# Reshaping a minibinder against a grass annexin

Target, an annexin sequence from the grass family (Poaceae): SPAAAGFENECREIHGACDEPRRLSRLLAHRSASERQQIKATYRAMFGEDLAGRLHKTLTANQDNELCNLLYLWMLDLAERDAIMARDAIESGAAADYRALVEVFTRRKQDQLFFTKQAYLARFKKNLEQDMVTDPSHPYQRVSAIGSSGNLPQVAPR

Starting binder, 87 residues: GRRELEEILRGLQRMRATPRRLLETPSPDRGMLQAPVRAANELIREVRAALRNGASPEAIRDMRGDFDLYEHMFEDLMEQIEEEARQ

Backbone model:
């Protein structure tokens, strides 16, 4: 139906294709960024799962499918990509990676950082601000707090 | 035939060059840059095998379809990364 044509039929096809990476890619390839986000929202409403997370599970089951990996990353929004970037930088422990993370976050708008924190919690079941503060090997912990809170200035360590 | 495979190969090599260059410098975007490089390398191997061994017209059409999907997704991702880097 036109009102239900927010993508319900497409999501049923996508759900049936989740183990078939090339078929899934063809179902999604012509969609705009806006349509992909609407499809993700509709999919979650219908099946109780995050579509990008379902694609990630397919990657785990099929290690030799780089197109599926690219599709997975392409389906992510900015908040989700920033959350993964943050997790990677925290886990690496490299000062240069941490400095790059801080530089990106200081340029983000406050509402975008809010969405990144939500995406980090949803994906990793952890609090982004706490993860950055509780790692004593990272001298830039206070700069992240400025970007997150918006009312506590922070001077980067030297 | 062979001409189309050579066009696909050149396209993949051109598209792979930018993220490979960006990966020479440490970046929080490393995982996002590596994925398109790995996808391009996989398809390059398939195209090169087809150039060596021959491929049916159907196989060539499939490789063209994969290249078109990759090109679309790759360009979208790279534009976002480049915009964010300019800020």
């Amino acid at each position: 139906s036109p009102a239900a044509a927010g993508f319900e039929n497409e999501c049923r096809e996508i759900h049936g294709a989740c183990d078939e990476p090339r078929r899934l890619s063809r179902l999604l390839a012509h969609r705009s960024a806006s349509e992909r986000q609407q499809i993700k929202a509709t999919y979650r409403a219908m099946f109780g799962e995050d579509l990008a997370g379902r694609l990630h599970k397919t990657l785990t089951a099929n290690q030799d499918n780089e197109l599926c990996n690219l599709l997975y990353l392409w389906m992510l929004d900015l908040a989700e990509r920033d959350a993964i970037m943050a997790r990677d930088a925290i886990e690496s422990g490299a000062a240069a990676d941490y400095r790059a993370l801080v530089e990106v976050f200081t340029r983000r708008k406050q509402d975008q950082l809010f969405f990144t924190k939500q995406a980090y919690l949803a994906r990793f079941k952890k609090n982004l601000e706490q993860d950055m503060v509780t790692d004593p090997s990272h001298p830039y912990q206070r700069v992240s707090a400025i970007g997150s809170s918006g009312n506590l200035p922070q001077v980067a360590p030297r | 035939g062979r001409r189309e495979l050579e066009e696909i190969l050149r396209g993949l090599q051109r598209m792979r060059a930018t993220p490979r260059r960006l990966l020479e410098t440490p970046s929080p975007d490393r995982g996002m840059l590596q994925a398109p490089v790995r996808a391009a390398n996989e398809l390059i191997r398939e195209v090169r095998a087809a150039l060596r061994n021959g491929a049916s017209p159907e196989a060539i059409r499939d490789m063209r379809g994969d290249f078109d999907l990759y090109e679309h997704m790759f360009e979208d991702l790279m534009e976002q990364i480049e915009e964010e880097a300019r800020q």

The site was mostly helical. On the target, Leu70, Leu71 and Trp74 formed a hydrophobic patch, bordered by acidic Glu66 and basic Arg22, Arg36, Arg81 and Arg108. The binder met it with helices 2 and 3 and the loop before helix 2.

All structures and binding effects here were predicted, not measured. Each trial was built on and compared with the best design so far, called the reference.

## 1. Arg38Tyr/Leu69Asn

For Arg38Tyr/Leu69Asn, the predicted binding verdict was neutral. In helix 2, binder Tyr38 still lay against target Glu66 but could not keep arginine's salt bridge. In helix 3, binder Asn69 retained leucine's contacts with target Ser25 and Ala29 and added a hydrogen bond to Ser25. Gain and loss may have cancelled, and the starting design remained the reference.

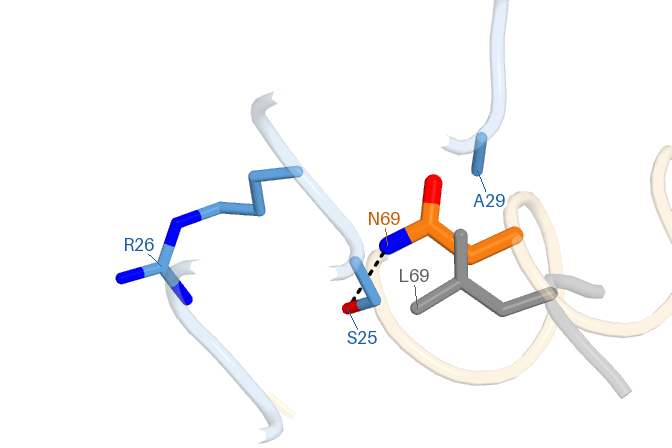
Leu69Asn near target Ser25, Arg26 and Ala29, with the old side chain gray, the new one orange and target residues blue. Dashes in these pictures mark polar contacts in a single prediction; the description keeps to bonds found in a majority of the models.

## 2. Ala35Asp/Glu84Gln

The modelled effect of Ala35Asp/Glu84Gln on binding was unfavorable. Binder Ala35, in helix 2, had only grazed the target, whereas aspartate reached target Leu73 and brought a negative charge close to target Glu66. In helix 3, binder Gln84 rested on target Leu78, giving up glutamate's salt bridge to target Arg108 but also its proximity to acidic target Asp82. The new repulsion was a plausible cause, though neither replacement was tested alone. Both were dropped.

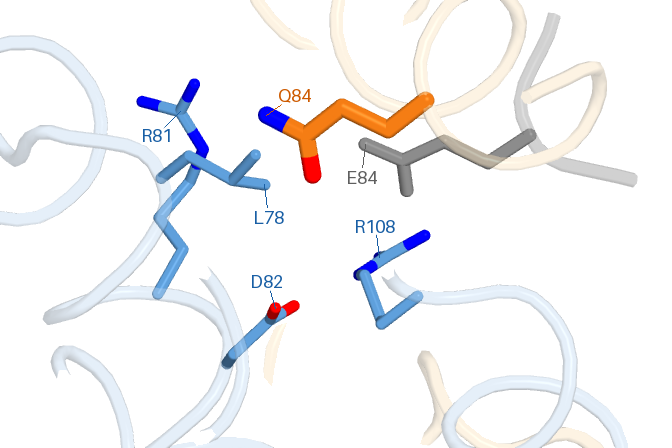
Glu84Gln with target Leu78, Arg81, Asp82 and Arg108.

## 3. Arg38Phe/Ala39Ser

Compared with the reference, Arg38Phe/Ala39Ser was predicted to reduce affinity sharply. Binder Arg38 had paired with target Glu66, and binder Ala39 had nestled against target Glu66 and Leu70. The variant could not be placed reliably on the target, so there were no new contacts to interpret. Since an aromatic residue at binder position 38 had been tolerated in trial 1, suspicion fell on polar serine in a snug position, without proof. The pair was discarded.

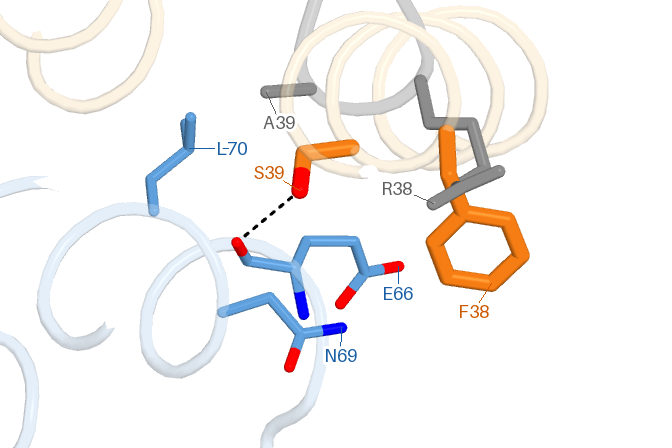
Arg38Phe and Ala39Ser with target Glu66, Asn69 and Leu70.

## 4. Ala35Phe/Asp76Trp

All told, the Ala35Phe/Asp76Trp variant was expected to bind more weakly. Binder Phe35 made fuller contact with target Asn69 and Leu73 than alanine had. In helix 3, binder Trp76 still touched target Trp74 but lost aspartate's hydrogen bond to it and the salt bridge to target Arg36. Added bulk apparently did not repay those polar interactions, and the reference stood.

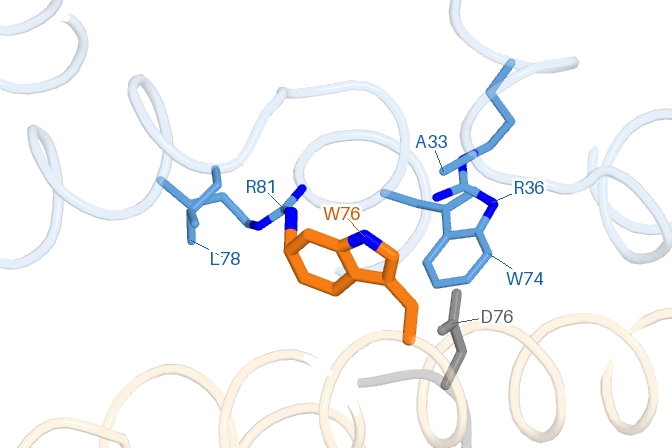
Asp76Trp with target Ala33, Arg36, Trp74, Leu78 and Arg81.

## 5. Pro36His/Glu84Lys

According to the prediction, Pro36His/Glu84Lys made the binder better at holding the target. Binder His36 lay against target Leu70, as proline had. Binder Lys84 turned a salt bridge with target Arg108 into a like-charge encounter, which hardly explained a gain.

Elsewhere, binder Pro26 and Arg30 gained contacts with target Glu103 and Ala100, respectively, and binder Glu42 bonded to the backbone of target Leu67. Removing a proline from helix 2 may have let the binder settle differently, but the credit could not be divided. This variant became the reference.

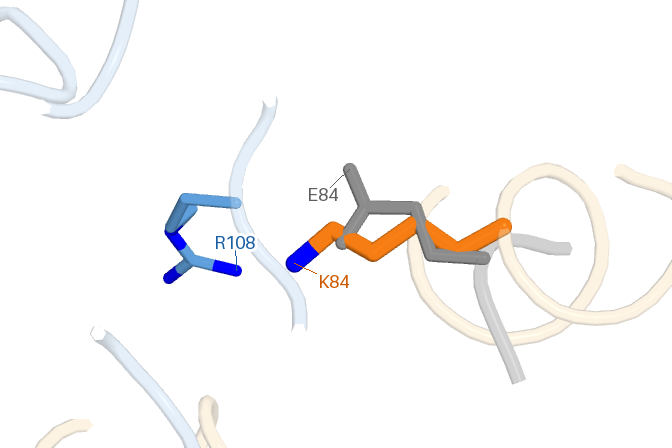
Glu84Lys beside target Arg108, with the old binder laid onto the new pose.

## 6. Ser27Trp/Ala39Lys

The Ser27Trp/Ala39Lys variant was predicted to be a far weaker binder than the reference. In the loop, binder Trp27 only brushed the target, much like serine. Binder Lys39 added target Leu67 to alanine's contacts, but binder Arg38 lost its salt bridge to target Glu66, and binder Glu42 lost its hydrogen bonds to the backbone of target Glu66 and Leu67. The long lysine may have crowded its neighbors. Neither replacement was kept.

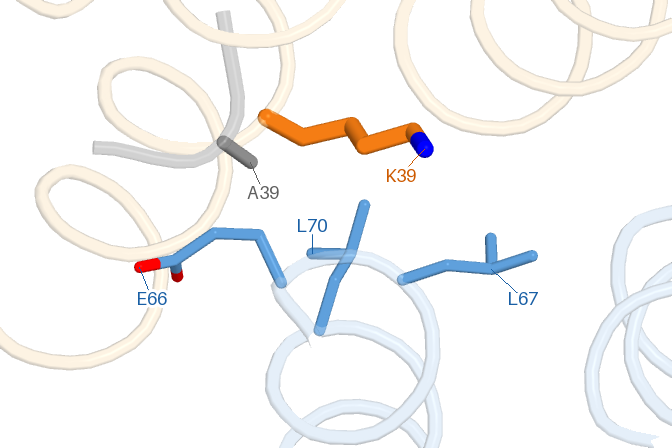
Ala39Lys with target Glu66, Leu67 and Leu70.

## 7. Tyr70Gln

For Tyr70Gln, the computed binding verdict was favorable. In helix 3, binder Tyr70 had pressed against target Leu67 and Leu70, while glutamine only skimmed Leu67. Other binder contacts with target Leu67 also disappeared. In exchange, binder Ala35 reached target Leu70, binder Leu69 reached target Arg26, and binder Glu46 regained a salt bridge with target Arg22. Removing the bulky ring may have allowed a better overall seating, although the local contacts did not explain the gain. Gln70 was carried forward.

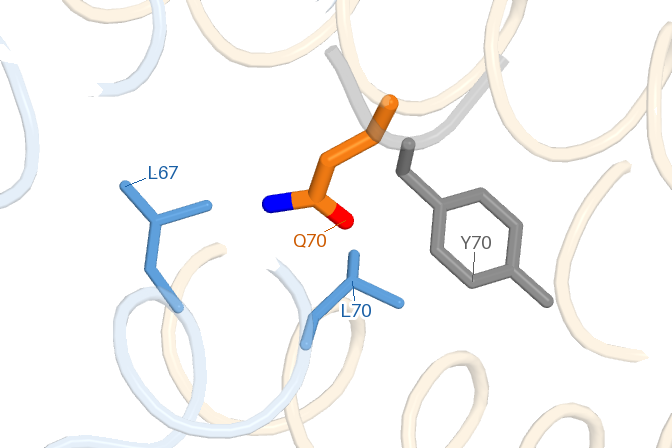
Tyr70Gln beside target Leu67 and Leu70.

## 8. Met73Asp

The predicted effect of Met73Asp on binding was strongly unfavorable. From helix 3, binder Met73 had spanned target Ala29, Leu70, Leu71 and Trp74. Aspartate kept only Trp74 from that set and formed a salt bridge with target Arg81. A short, charged side chain covers hydrophobic surface poorly and is costly to strip of water, which probably outweighed the new bridge. Methionine stayed.

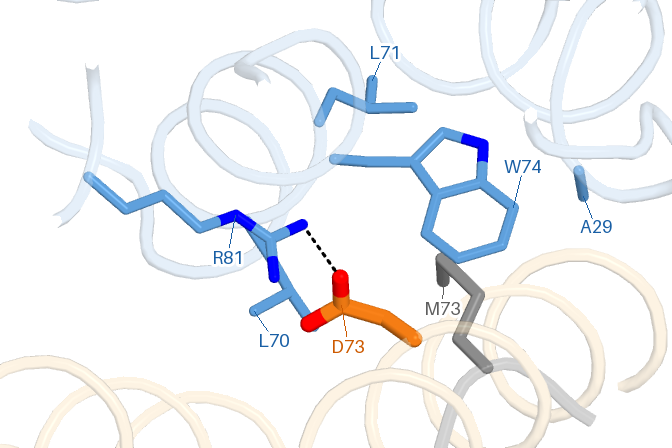
Met73Asp with target Ala29, Leu70, Leu71, Trp74 and Arg81.

## 9. Glu46Gln

Relative to the reference, Glu46Gln was predicted to reduce affinity. Binder Glu46, in helix 2, had formed a salt bridge with target Arg22, whereas glutamine found no lasting partner. The two side chains are nearly the same shape, so the missing charge was the likely cause. The replacement was set aside.

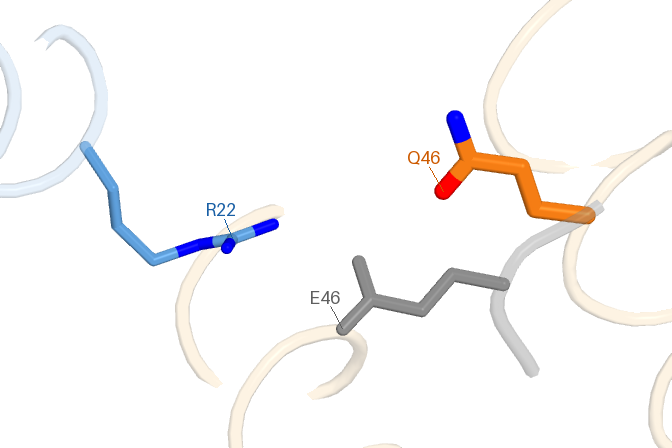
Glu46Gln near target Arg22.

## 10. Glu46Asp/Met73Arg

Overall, the Glu46Asp/Met73Arg variant was modelled as binding much more weakly. Binder Asp46 preserved the salt bridge with target Arg22. Binder Arg73 touched target Trp74 but abandoned target Ala29, Leu70 and Leu71, and put its positive charge near target Arg81. Together with trial 8, this suggested that the hydrophobic patch disfavored either charge at binder position 73. The reference was unchanged.

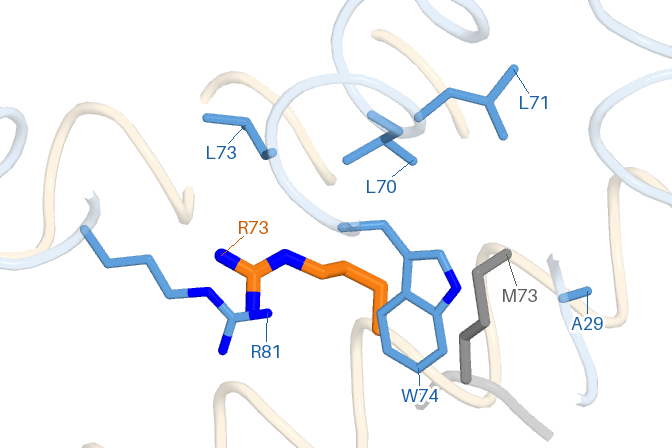
Met73Arg with target Ala29, Leu70, Leu71, Leu73, Trp74 and Arg81.

## 11. Ala35Leu/Arg61Ser

By the prediction, Ala35Leu/Arg61Ser gave the binder a better hold on the target. Binder Leu35 offered target Leu70 a larger hydrophobic partner than alanine had. In helix 3, binder Arg61 had made no stable contact, and serine just grazed target Arg26. Further away, binder Asp29 gained a salt bridge with target Arg108, while binder Pro28 and Met32 reached target Val104 and Met85, respectively.

Fuller hydrophobic contact, less positive charge near the target's arginines, or both could have helped. The pair entered the reference.

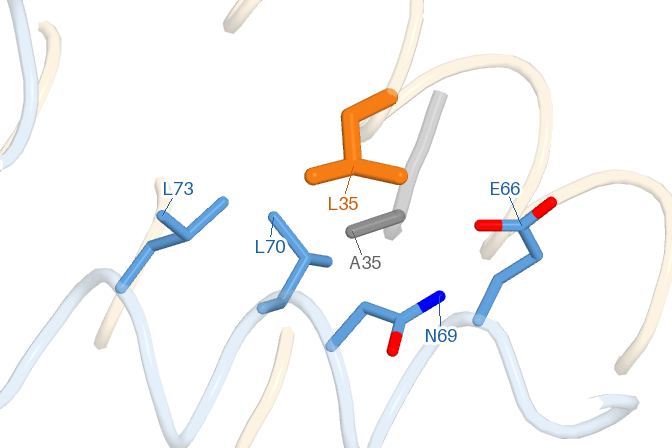
Ala35Leu with target Glu66, Asn69, Leu70 and Leu73.

## 12. Pro26Glu

The Pro26Glu variant was essentially no different from the reference in predicted binding. Binder Glu26, in the loop, kept proline's contacts with target Arg99 and Glu103 and added a salt bridge to Arg99. Water competes for such charges, and losing proline's rigidity may have offset any benefit. Proline was retained.

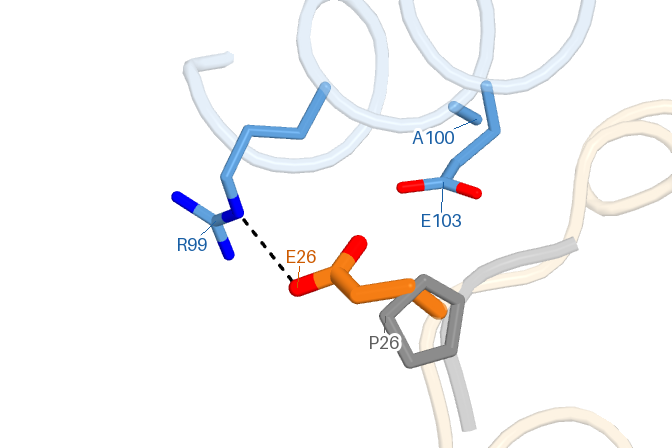
Pro26Glu with target Arg99, Ala100 and Glu103.

## 13. Arg30Glu/Glu42Trp

For Arg30Glu/Glu42Trp, the predicted verdict on binding was strongly unfavorable. In helix 2, binder Arg30 had lain against target Ala96 and Ala100 and paired with target Asp97, while glutamate made no lasting contact. Binder Trp42 touched target Asn65 but lost glutamate's hydrogen bond to the backbone of target Glu66. The binder's loop also shed contacts with target Arg99, Arg107 and Arg108. Either replacement could have done the damage, and both were discarded.

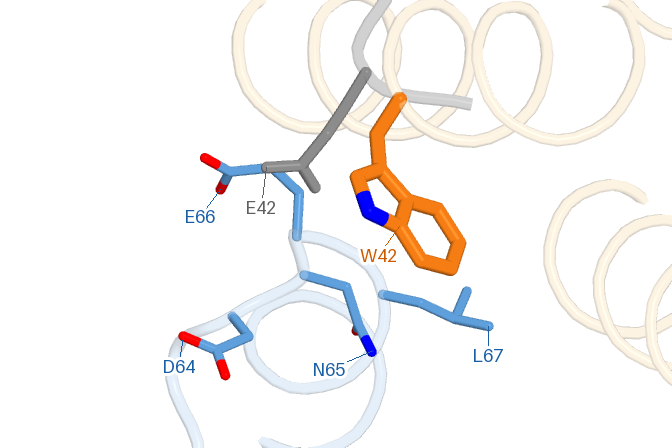
Glu42Trp with target Asp64, Asn65, Glu66 and Leu67.

## 14. Asp29Gln

The computed effect of Asp29Gln on binding was unfavorable. Binder Asp29 had formed a salt bridge from the loop to target Arg108, whereas glutamine lay against target Met85. The pose shifted, with the loop leaving target Arg99 and Glu103 for target Ala96, Asp97 and Ala100. The charge pair had probably helped to position the loop, and aspartate stayed.

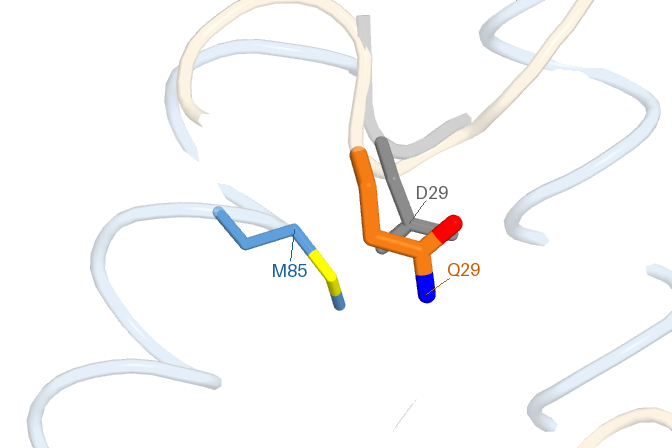
Asp29Gln near target Met85, with the old binder laid onto the new pose.

## 15. Ser27Lys

Against the reference, Ser27Lys was predicted to lower affinity greatly. Binder Ser27 had only brushed target Ala100, Glu103 and Arg107, and lysine only brushed Ala100, so direct contacts explained little. However, binder Pro26 lost target Arg99 and Glu103, binder Pro28 also lost Glu103, and binder Asp29 came near acidic target Asp82. As with tryptophan in trial 6, a large side chain here may have disturbed the loop. Serine was kept.

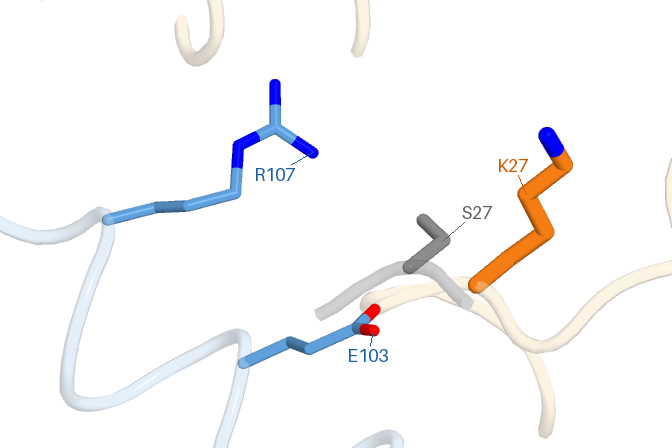
Ser27Lys near target Glu103 and Arg107.

## The final design

The best design came from trial 11 and carried Ala35Leu/Pro36His/Arg61Ser/Tyr70Gln/Glu84Lys. It was predicted to bind far better than the starting design, with a confidently modelled interface.

Final binder: GRRELEEILRGLQRMRATPRRLLETPSPDRGMLQLHVRAANELIREVRAALRNGASPEAISDMRGDFDLQEHMFEDLMEQIEEKARQ

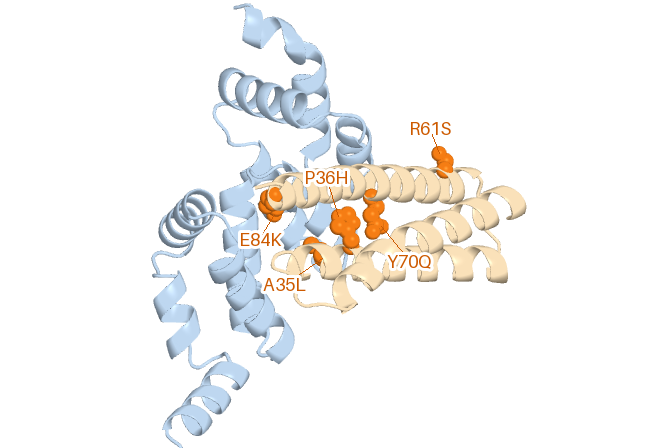
The final complex, with the target pale blue, the binder pale orange and side chains that differ from the start as orange spheres.

## What this target wants

The predictions favored hydrophobic cover for target Leu70, Leu71 and Trp74, supplied by binder Met73, with Leu35, His36 and a small Ala39 also meeting target Leu70. More bulk was not always preferred: glutamine outperformed tyrosine at binder position 70.

Around that patch, the favored design matched the target's charges. Binder Asp62 and Asp66 faced target Arg22 and Arg26, and binder Asp76 paired with target Arg36. Binder Asp29 met target Arg108, and binder Arg30 met target Asp97. Binder Glu42 bonded to the backbone of target Glu66. An acid was also preferred at binder position 46, although its salt bridge was not evident in the final model. Binder positions 26, 38 and 69 looked more tolerant.

The predictions argued against charge at binder position 73, large residues at 27, and neutralizing 29 or 46. More tentatively, since these came from paired replacements, they disfavored an acid at binder position 30 or 35, serine or lysine at 39, and tryptophan at 42 or 76. Above all, they favored keeping the hydrophobic patch covered and the binder's loop seated, which an added salt bridge did not make up for.